Scientist: The target is an EF-hand domain-containing protein from Mortierellaceae.

Target sequence: MPLVTPPTLVDEDGALTQECEDALVAIFKKYDSDKDGALSNKELDAFAKDTNGDVFDEDTRTEIKEFLDLDDKGQLTLKGFLQMYNLQTSSEPQETWKDLQKHGYDTKLKLVASRREDNEEKIKPTQNSIATPLKN

Starting nanobody: QVQLVESGGGLVQPGRSLRLSCAASGYTISKSKSAWYRQAPGKQRELVASISSDGSTNYADSVKGRFTISRDNGKNTVYLQMNSLKPEDTAVYYCNVGLFRYWGQGTQVTVSS

Predicted structure:
């Protein structure tokens, strides 16, 4: 289901809205397991696999290395991660909504936890069976 | 100062063919993935086809077997051959390169009985 209402993901100046940025920062931190402010190649691969169903292809990796902010080790910083999403969101906001939904965010950009307290049987993973075609 | 100029759109009857072109300047298209997207009125923009720097291609299910993406590196141009056109293919078609950074203005394709 496409998003039909607020919040928006980019403001009128083309910057990520605070709500969108906060969600993306939280996602970044989930993968930055050594907390050095950047994603190693393994961490970026895990992010890509969870989000898109596969690691980034070589063309995408090349664009990341050429145009996004990296640390001294060539790893994608939080700033670079947000740059990547600003580019995607400005062009294809529905793709960013899909990514956010994949990471548990609802249409109000709230992280939705599984309700577990009342039910023992609800362990079905929610899956979006639609891989984004041609994204990789 | 990257420019992408799409051309080749038009009005055609169902079952006919069109070939779209996207001529790039200021960016070498062979270095990365090129893609065609389309957007019909009231619908989200959707990916139609892509071609990677190594030449491998991908297609949306709705166009597989009918559309072919190709690239001429000497002309710095990417193409979309659209065969067996259907009314559902009616949309503005956009060329994209550079990980969402560069987009053409779009070319209208209308398939009408």
């Amino acid at each position: 289901m496409p998003l039909v209402t607020p919040p928006t993901l980019v403001d009128e100046d083309g910057a990520l809205t605070q709500e969108c940025e906060d969600a993306l920062v939280a996602i970044f931190k989930k993968y930055d397991s050594d907390k050095d402010g950047a994603l190693s190649n393994k961490e970026l691969d895990a992010f890509a696999k969870d989000t898109n169903g596969d690691v980034f292809d070589e063309d995408t990796r090349t664009e990341i290395k050429e145009f996004l902010d990296l640390d001294d080790k060539g790893q994608l910083t939080l700033k670079g991660f947000l740059q990547m999403y600003n580019l995607q969101t400005s062009s294809e906001p529905q793709e960013t909504w899909k990514d956010l939904q994949k990471h548990g965010y609802d249409t109000k950009l709230k992280l939705v936890a599984s309700r577990r307290e009342d039910n023992e049987e609800k362990i079905k993973p929610t899956q979006n069976s639609i891989a984004t075609p041609l994204k990789n | 100062q990257v420019q992408l100029v799409e051309s080749g759109g038009g009005l055609v009857q169902p079952g006919r063919s069109l070939r779209l072109s996207c001529a790039a300047s200021g960016y070498t298209i062979s270095k990365s993935k090129s893609a065609w997207y389309r957007q019909a009125p009231g619908k989200q923009r959707e990916l139609v086809a892509s071609i990677s720097s190594d030449g491998s291609t991908n297609y949306a299910d709705s166009v597989k077997g009918r559309f072919t993406i190709s690239r001429d590196n000497g002309k710095n141009t990417v193409y979309l051959q659209m065969n067996s056109l259907k009314p559902e293919d009616t949309a503005v078609y956009y060329c994209n390169v550079g990980l969402f950074r560069y987009w053409g203005q779009g070319t209208q394709v209308t398939v009408s009985s």

Colleague: All structures and binding outcomes here are computed predictions, not laboratory measurements.

Scientist: Numbering each chain sequentially, the first round makes K33R and N58F in the binder. K33 forms a salt bridge with target D57 and hydrogen bonds with D59 and N136; N58 rests against target L134. Does the pair strengthen, weaken or preserve binding?

Colleague: Weakens, by this estimate, so the starting design remains our reference. The variant has no reliable pose, leaving the cause unclear.

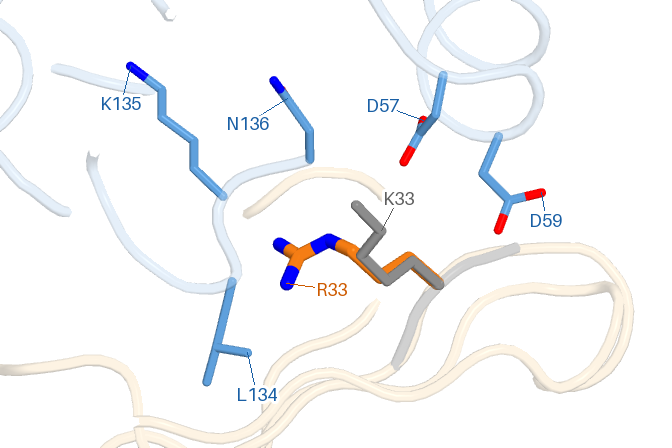
K33R overlaid on the earlier pose, with the old side chain gray, the new one orange, and target residues including D57, D59 and N136 blue. Throughout, dashed lines are the polar contacts of just the one model drawn; the text counts only contacts that most of the models share.

Scientist: In the binder's CDR3 loop, F100 touches target L87, Q88 and S91, while R101 pairs with target E63 and leans on F67. Is F100W with R101M favourable?

Colleague: Strongly favourable in the prediction, and this becomes the reference. W100 keeps those contacts and adds a hydrogen bond to target E92. M101 gives up the salt bridge but lies against target F67 and L87. Elsewhere, binder Y27 trades target E63 for F67, and binder L99 reaches target I64. Tryptophan's ring NH and methionine's flexible, nonpolar chain plausibly suit this hydrophobic patch with an acidic edge, though neither can be credited alone.

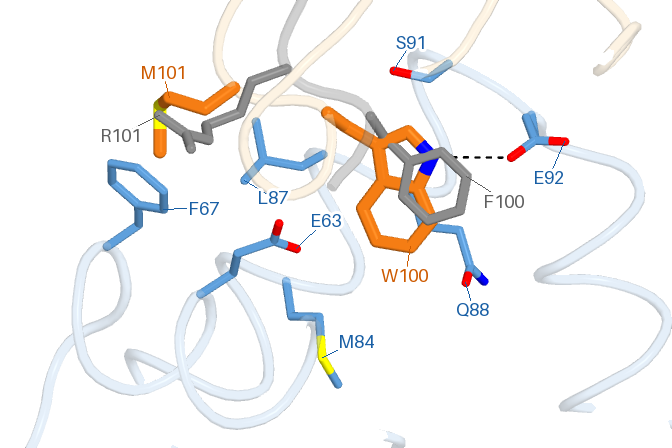
F100W and R101M with target E63, F67, L87, Q88, S91 and E92.

Scientist: Would Y27N with L99R be preferred, given that Y27 touches target F67 and L99 touches target E63 and I64?

Colleague: No, the reference is predicted to bind far better. The variant cannot be placed confidently. Losing an aromatic contact or putting charge beside target I64 could each be responsible.

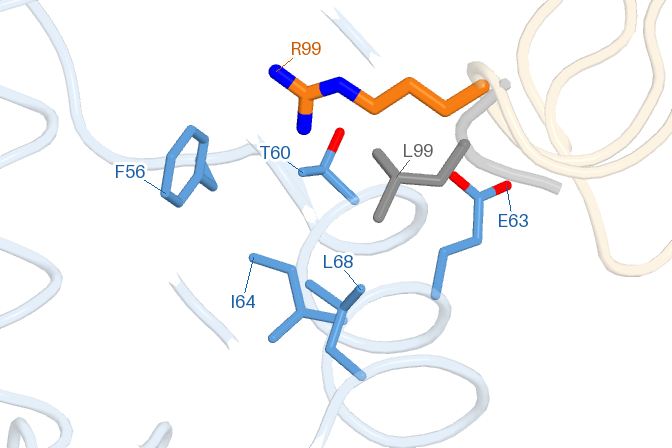
L99R overlaid on the earlier pose, near target E63, I64 and L68.

Scientist: Binder G98 only grazes target E63 and F67. What is your estimate for G98Y?

Colleague: Much weaker predicted binding, with no dependable pose. A large ring may not fit there, or CDR3 may lose its shape.

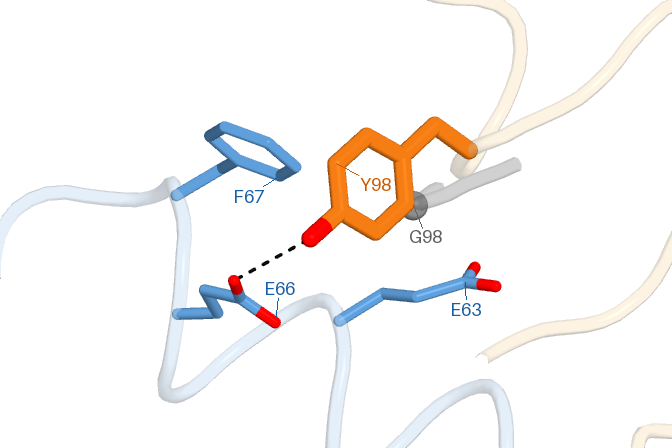
G98Y with target E63, E66 and F67.

Scientist: Binder K33 contacts target D57, D59 and E63, and W100 spans target L87, Q88, S91 and E92. Is K33H with W100M favourable or unfavourable?

Colleague: Very unfavourable, as modelled. The new contacts are uncertain, but histidine is shorter than lysine and mostly neutral, and methionine lacks the ring NH, so the bonds to target D57 and E92 could both suffer.

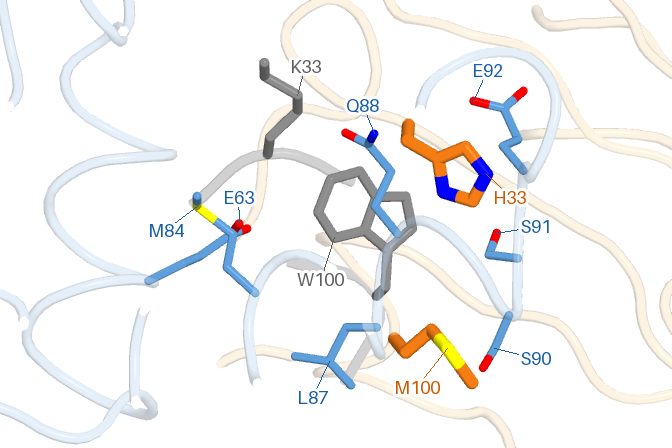
W100M and K33H with target E63, L87, Q88, S91 and E92.

Scientist: Would G98V with L99F beat the reference? Binder G98 skims target E63 and F67, while L99 sits against target E63 and I64.

Colleague: No; they are expected to bind about equally, so the reference stays. V98 now rests on target E63 and F67. F99 touches target T60, E63, I64, L68 and M84, with a backbone hydrogen bond to E63. However, binder K33 moves its backbone bond from target E63 to D59, and binder Q44 loses target Q94. These rearrangements may offset the broader packing.

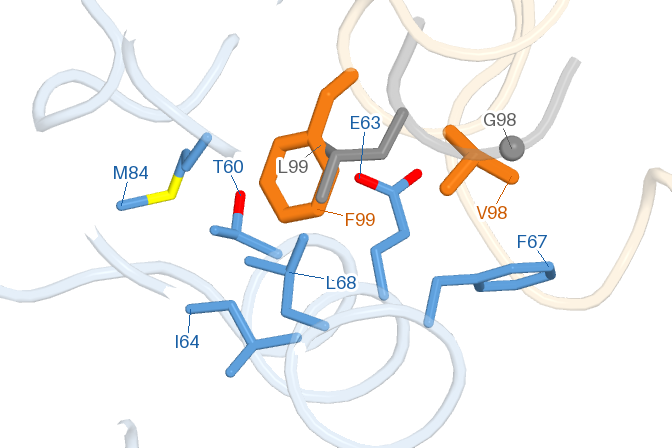
L99F and G98V with target T60, E63, I64, F67, L68 and M84.

Scientist: Binder M101 lies across target F67 and L87. Does M101G strengthen, weaken or preserve binding?

Colleague: Weakens it greatly, by this estimate, and no convincing pose emerges. Removing the side chain probably uncovers that hydrophobic patch and loosens the loop.

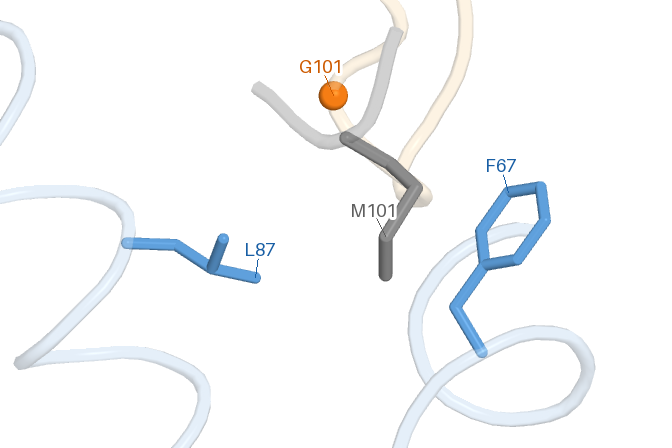
M101G overlaid on the earlier pose, beside target F67 and L87.

Scientist: In CDR2, S53 hydrogen-bonds to target D59, while binder L99 still meets target E63 and I64. Is S53T with L99D favourable?

Colleague: The prediction is strongly unfavourable, with no trustworthy placement. I suspect the aspartate, whose negative charge would sit beside the target's acidic E63 and nonpolar I64, but this round cannot separate the substitutions.

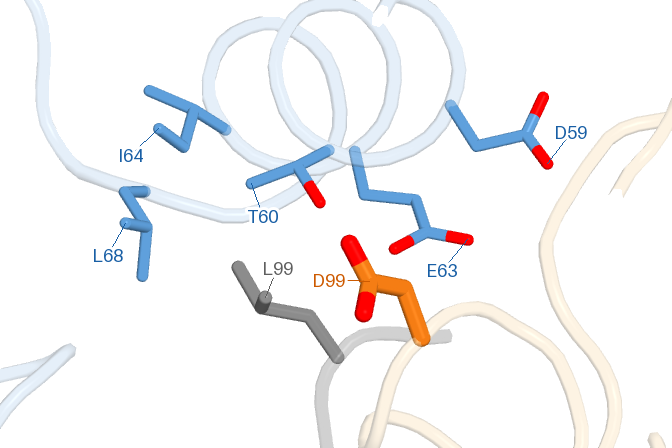
L99D overlaid on the earlier pose, near target D59, E63 and I64.

Scientist: Would W100L be preferred? The tryptophan covers target L87, Q88 and S91 and bonds to E92.

Colleague: No, the reference has far better predicted binding. L100 only brushes target L87 and Q88, losing S91 and E92. Hydrophobicity alone seems insufficient here; tryptophan's reach and hydrogen bond probably matter.

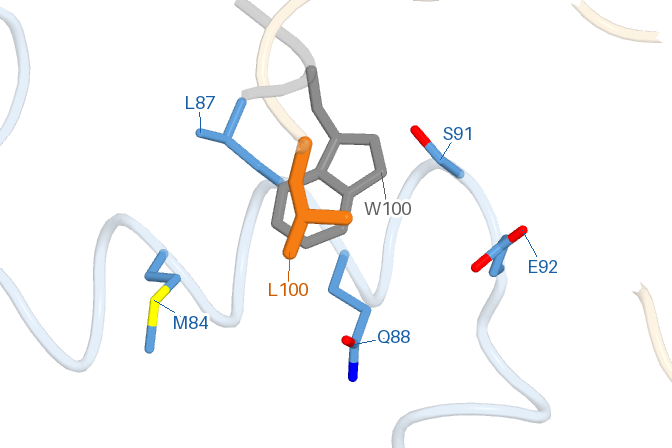
W100L with target L87, Q88, S91 and E92.

Scientist: How about G98F with W100F, replacing the glycine near target E63 and F67 and the tryptophan bonded to target E92?

Colleague: Computed binding weakens sharply, and the pose is unresolved. F98 may crowd the site, as tyrosine might have, and the F100 ring cannot donate that hydrogen bond.

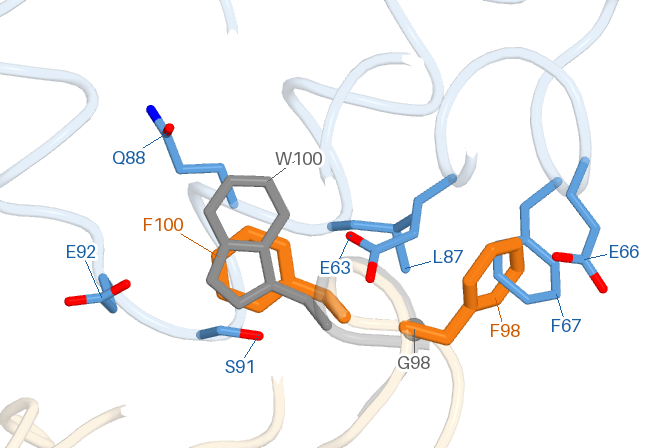
W100F and G98F overlaid on the earlier pose, with target E63, F67, L87 and E92.

Scientist: Is L99P favourable or unfavourable, at the leucine resting on target E63 and I64?

Colleague: Highly unfavourable in the model, without a credible pose. Proline restricts the backbone, removes its NH and reaches less far than leucine, any of which could disrupt the loop's fit.

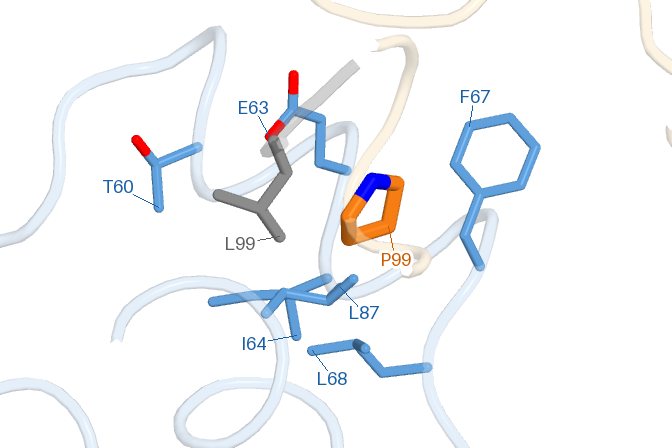
L99P with target T60, E63, I64 and L68.

Scientist: Would S53T alone be preferred, where serine hydrogen-bonds to target D59?

Colleague: Yes, it is predicted to bind better and becomes the reference. T53 keeps the hydrogen bonds and also presses against target D59, probably through its extra methyl group. The pose shifts, and binder L99 gains a backbone hydrogen bond to target E63. This points to L99D as the problem in the earlier pair.

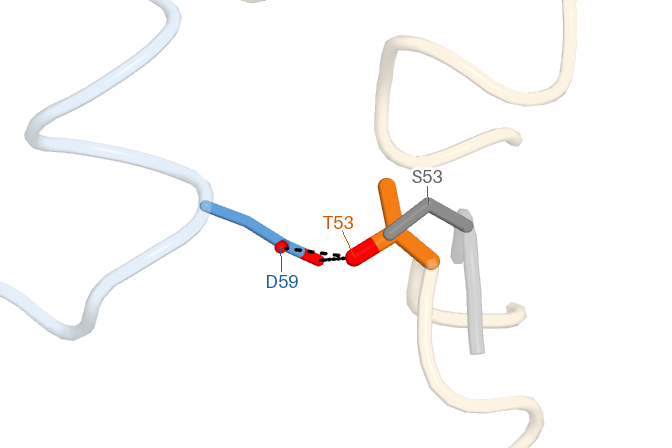
S53T with target D59.

Scientist: Binder S50, also in CDR2, has no consistent target contact. Does S50G strengthen, weaken or preserve binding?

Colleague: Weakens it greatly, by this estimate, leaving no reliable pose. The contacts do not explain this; perhaps serine supports the nanobody's own structure.

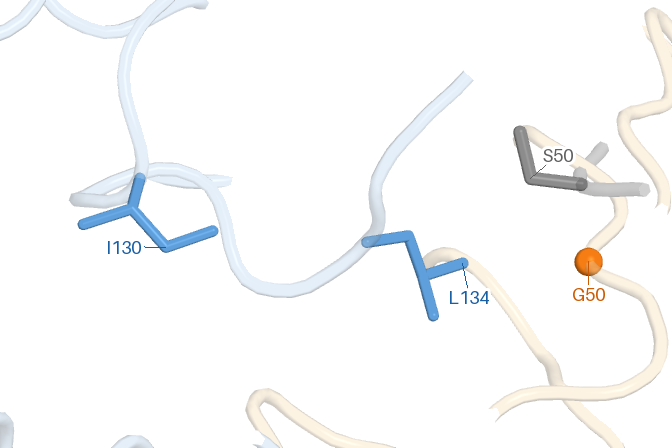
S50G with target I130 and L134.

Scientist: In CDR1, Y27 now hydrogen-bonds to target E66 and touches F67. Is Y27H favourable?

Colleague: Unfavourable, as predicted. H27 loses the bond and scarcely reaches target F67. The pose shifts, costing binder K31 its salt bridge to target E66, and binder S32 and K33 their packing against target E63 and D59, respectively. The longer tyrosine may hold this whole loop in position.

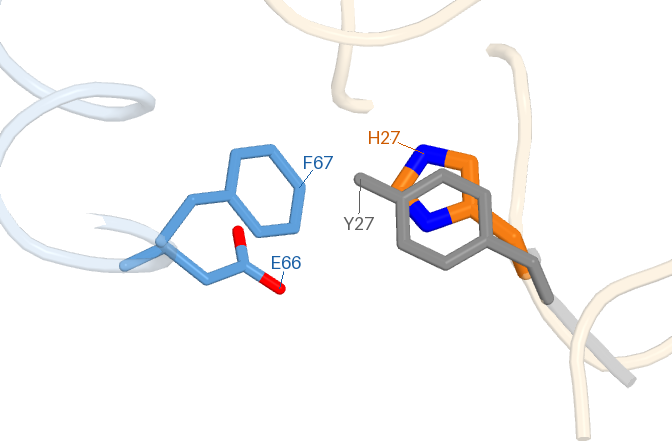
Y27H with target E66 and F67.

Scientist: Binder L99 now contacts target E63, I64 and L68, with a backbone bond to E63. Would L99F alone be preferred?

Colleague: No, the reference is expected to bind far better, and the variant's placement is uncertain. Phenylalanine was tolerated alongside V98 and before S53T, so its fit may depend on its neighbour or on the pose.

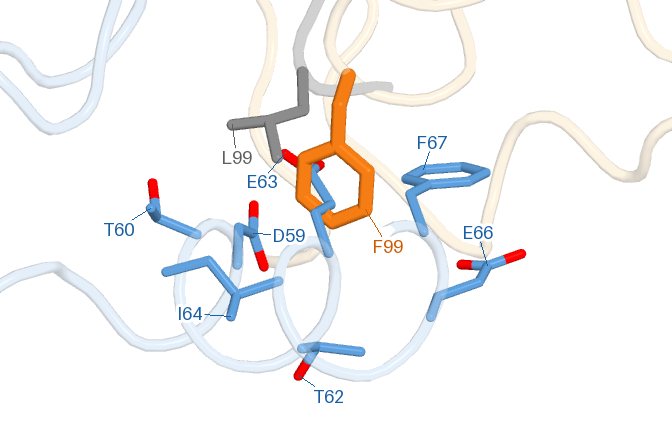
L99F overlaid on the earlier pose, near target T60, E63, I64 and F67.

Scientist: Which design comes out best overall?

Colleague: The one carrying S53T, F100W and R101M. Its predicted binding is far better than the starting design's, with moderate confidence in the modelled interface.

Its sequence: QVQLVESGGGLVQPGRSLRLSCAASGYTISKSKSAWYRQAPGKQRELVASISTDGSTNYADSVKGRFTISRDNGKNTVYLQMNSLKPEDTAVYYCNVGLWMYWGQGTQVTVSS

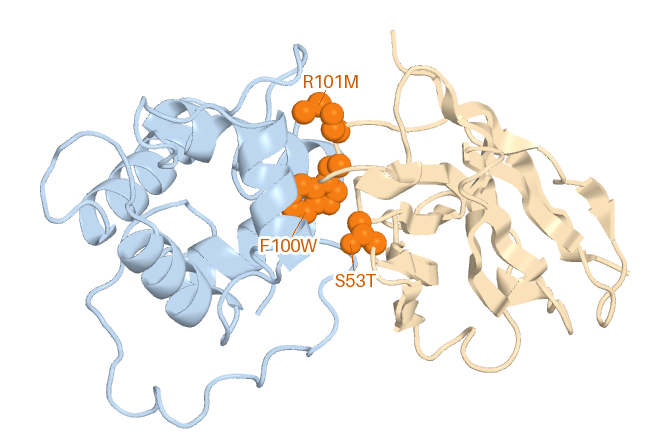
The final complex, with the target pale blue, the binder pale orange, and binder T53, W100 and M101 as orange spheres.

Scientist: What does this target want from a binder?

Colleague: The predictions favour a hydrophobic CDR3 fitted to the target's helices. That means leucine at binder position 99 against target I64 and L68, tryptophan at 100 covering target L87, Q88 and S91 while bonding to E92, and a long nonpolar side chain such as methionine at 101 across target F67 and L87.

Around that core, they favour partners for the target's acidic residues: binder Y27 and K31 for target E66, binder K33 for target D57, and binder T53 for target D59.

They argue against charge or proline at binder position 99, large rings at 98, smaller side chains at 27, 100 or 101, and glycine at 50, although some of that evidence comes from paired substitutions. Extra bulk at 99 is at best neutral in these predictions, even when it touches more of the target.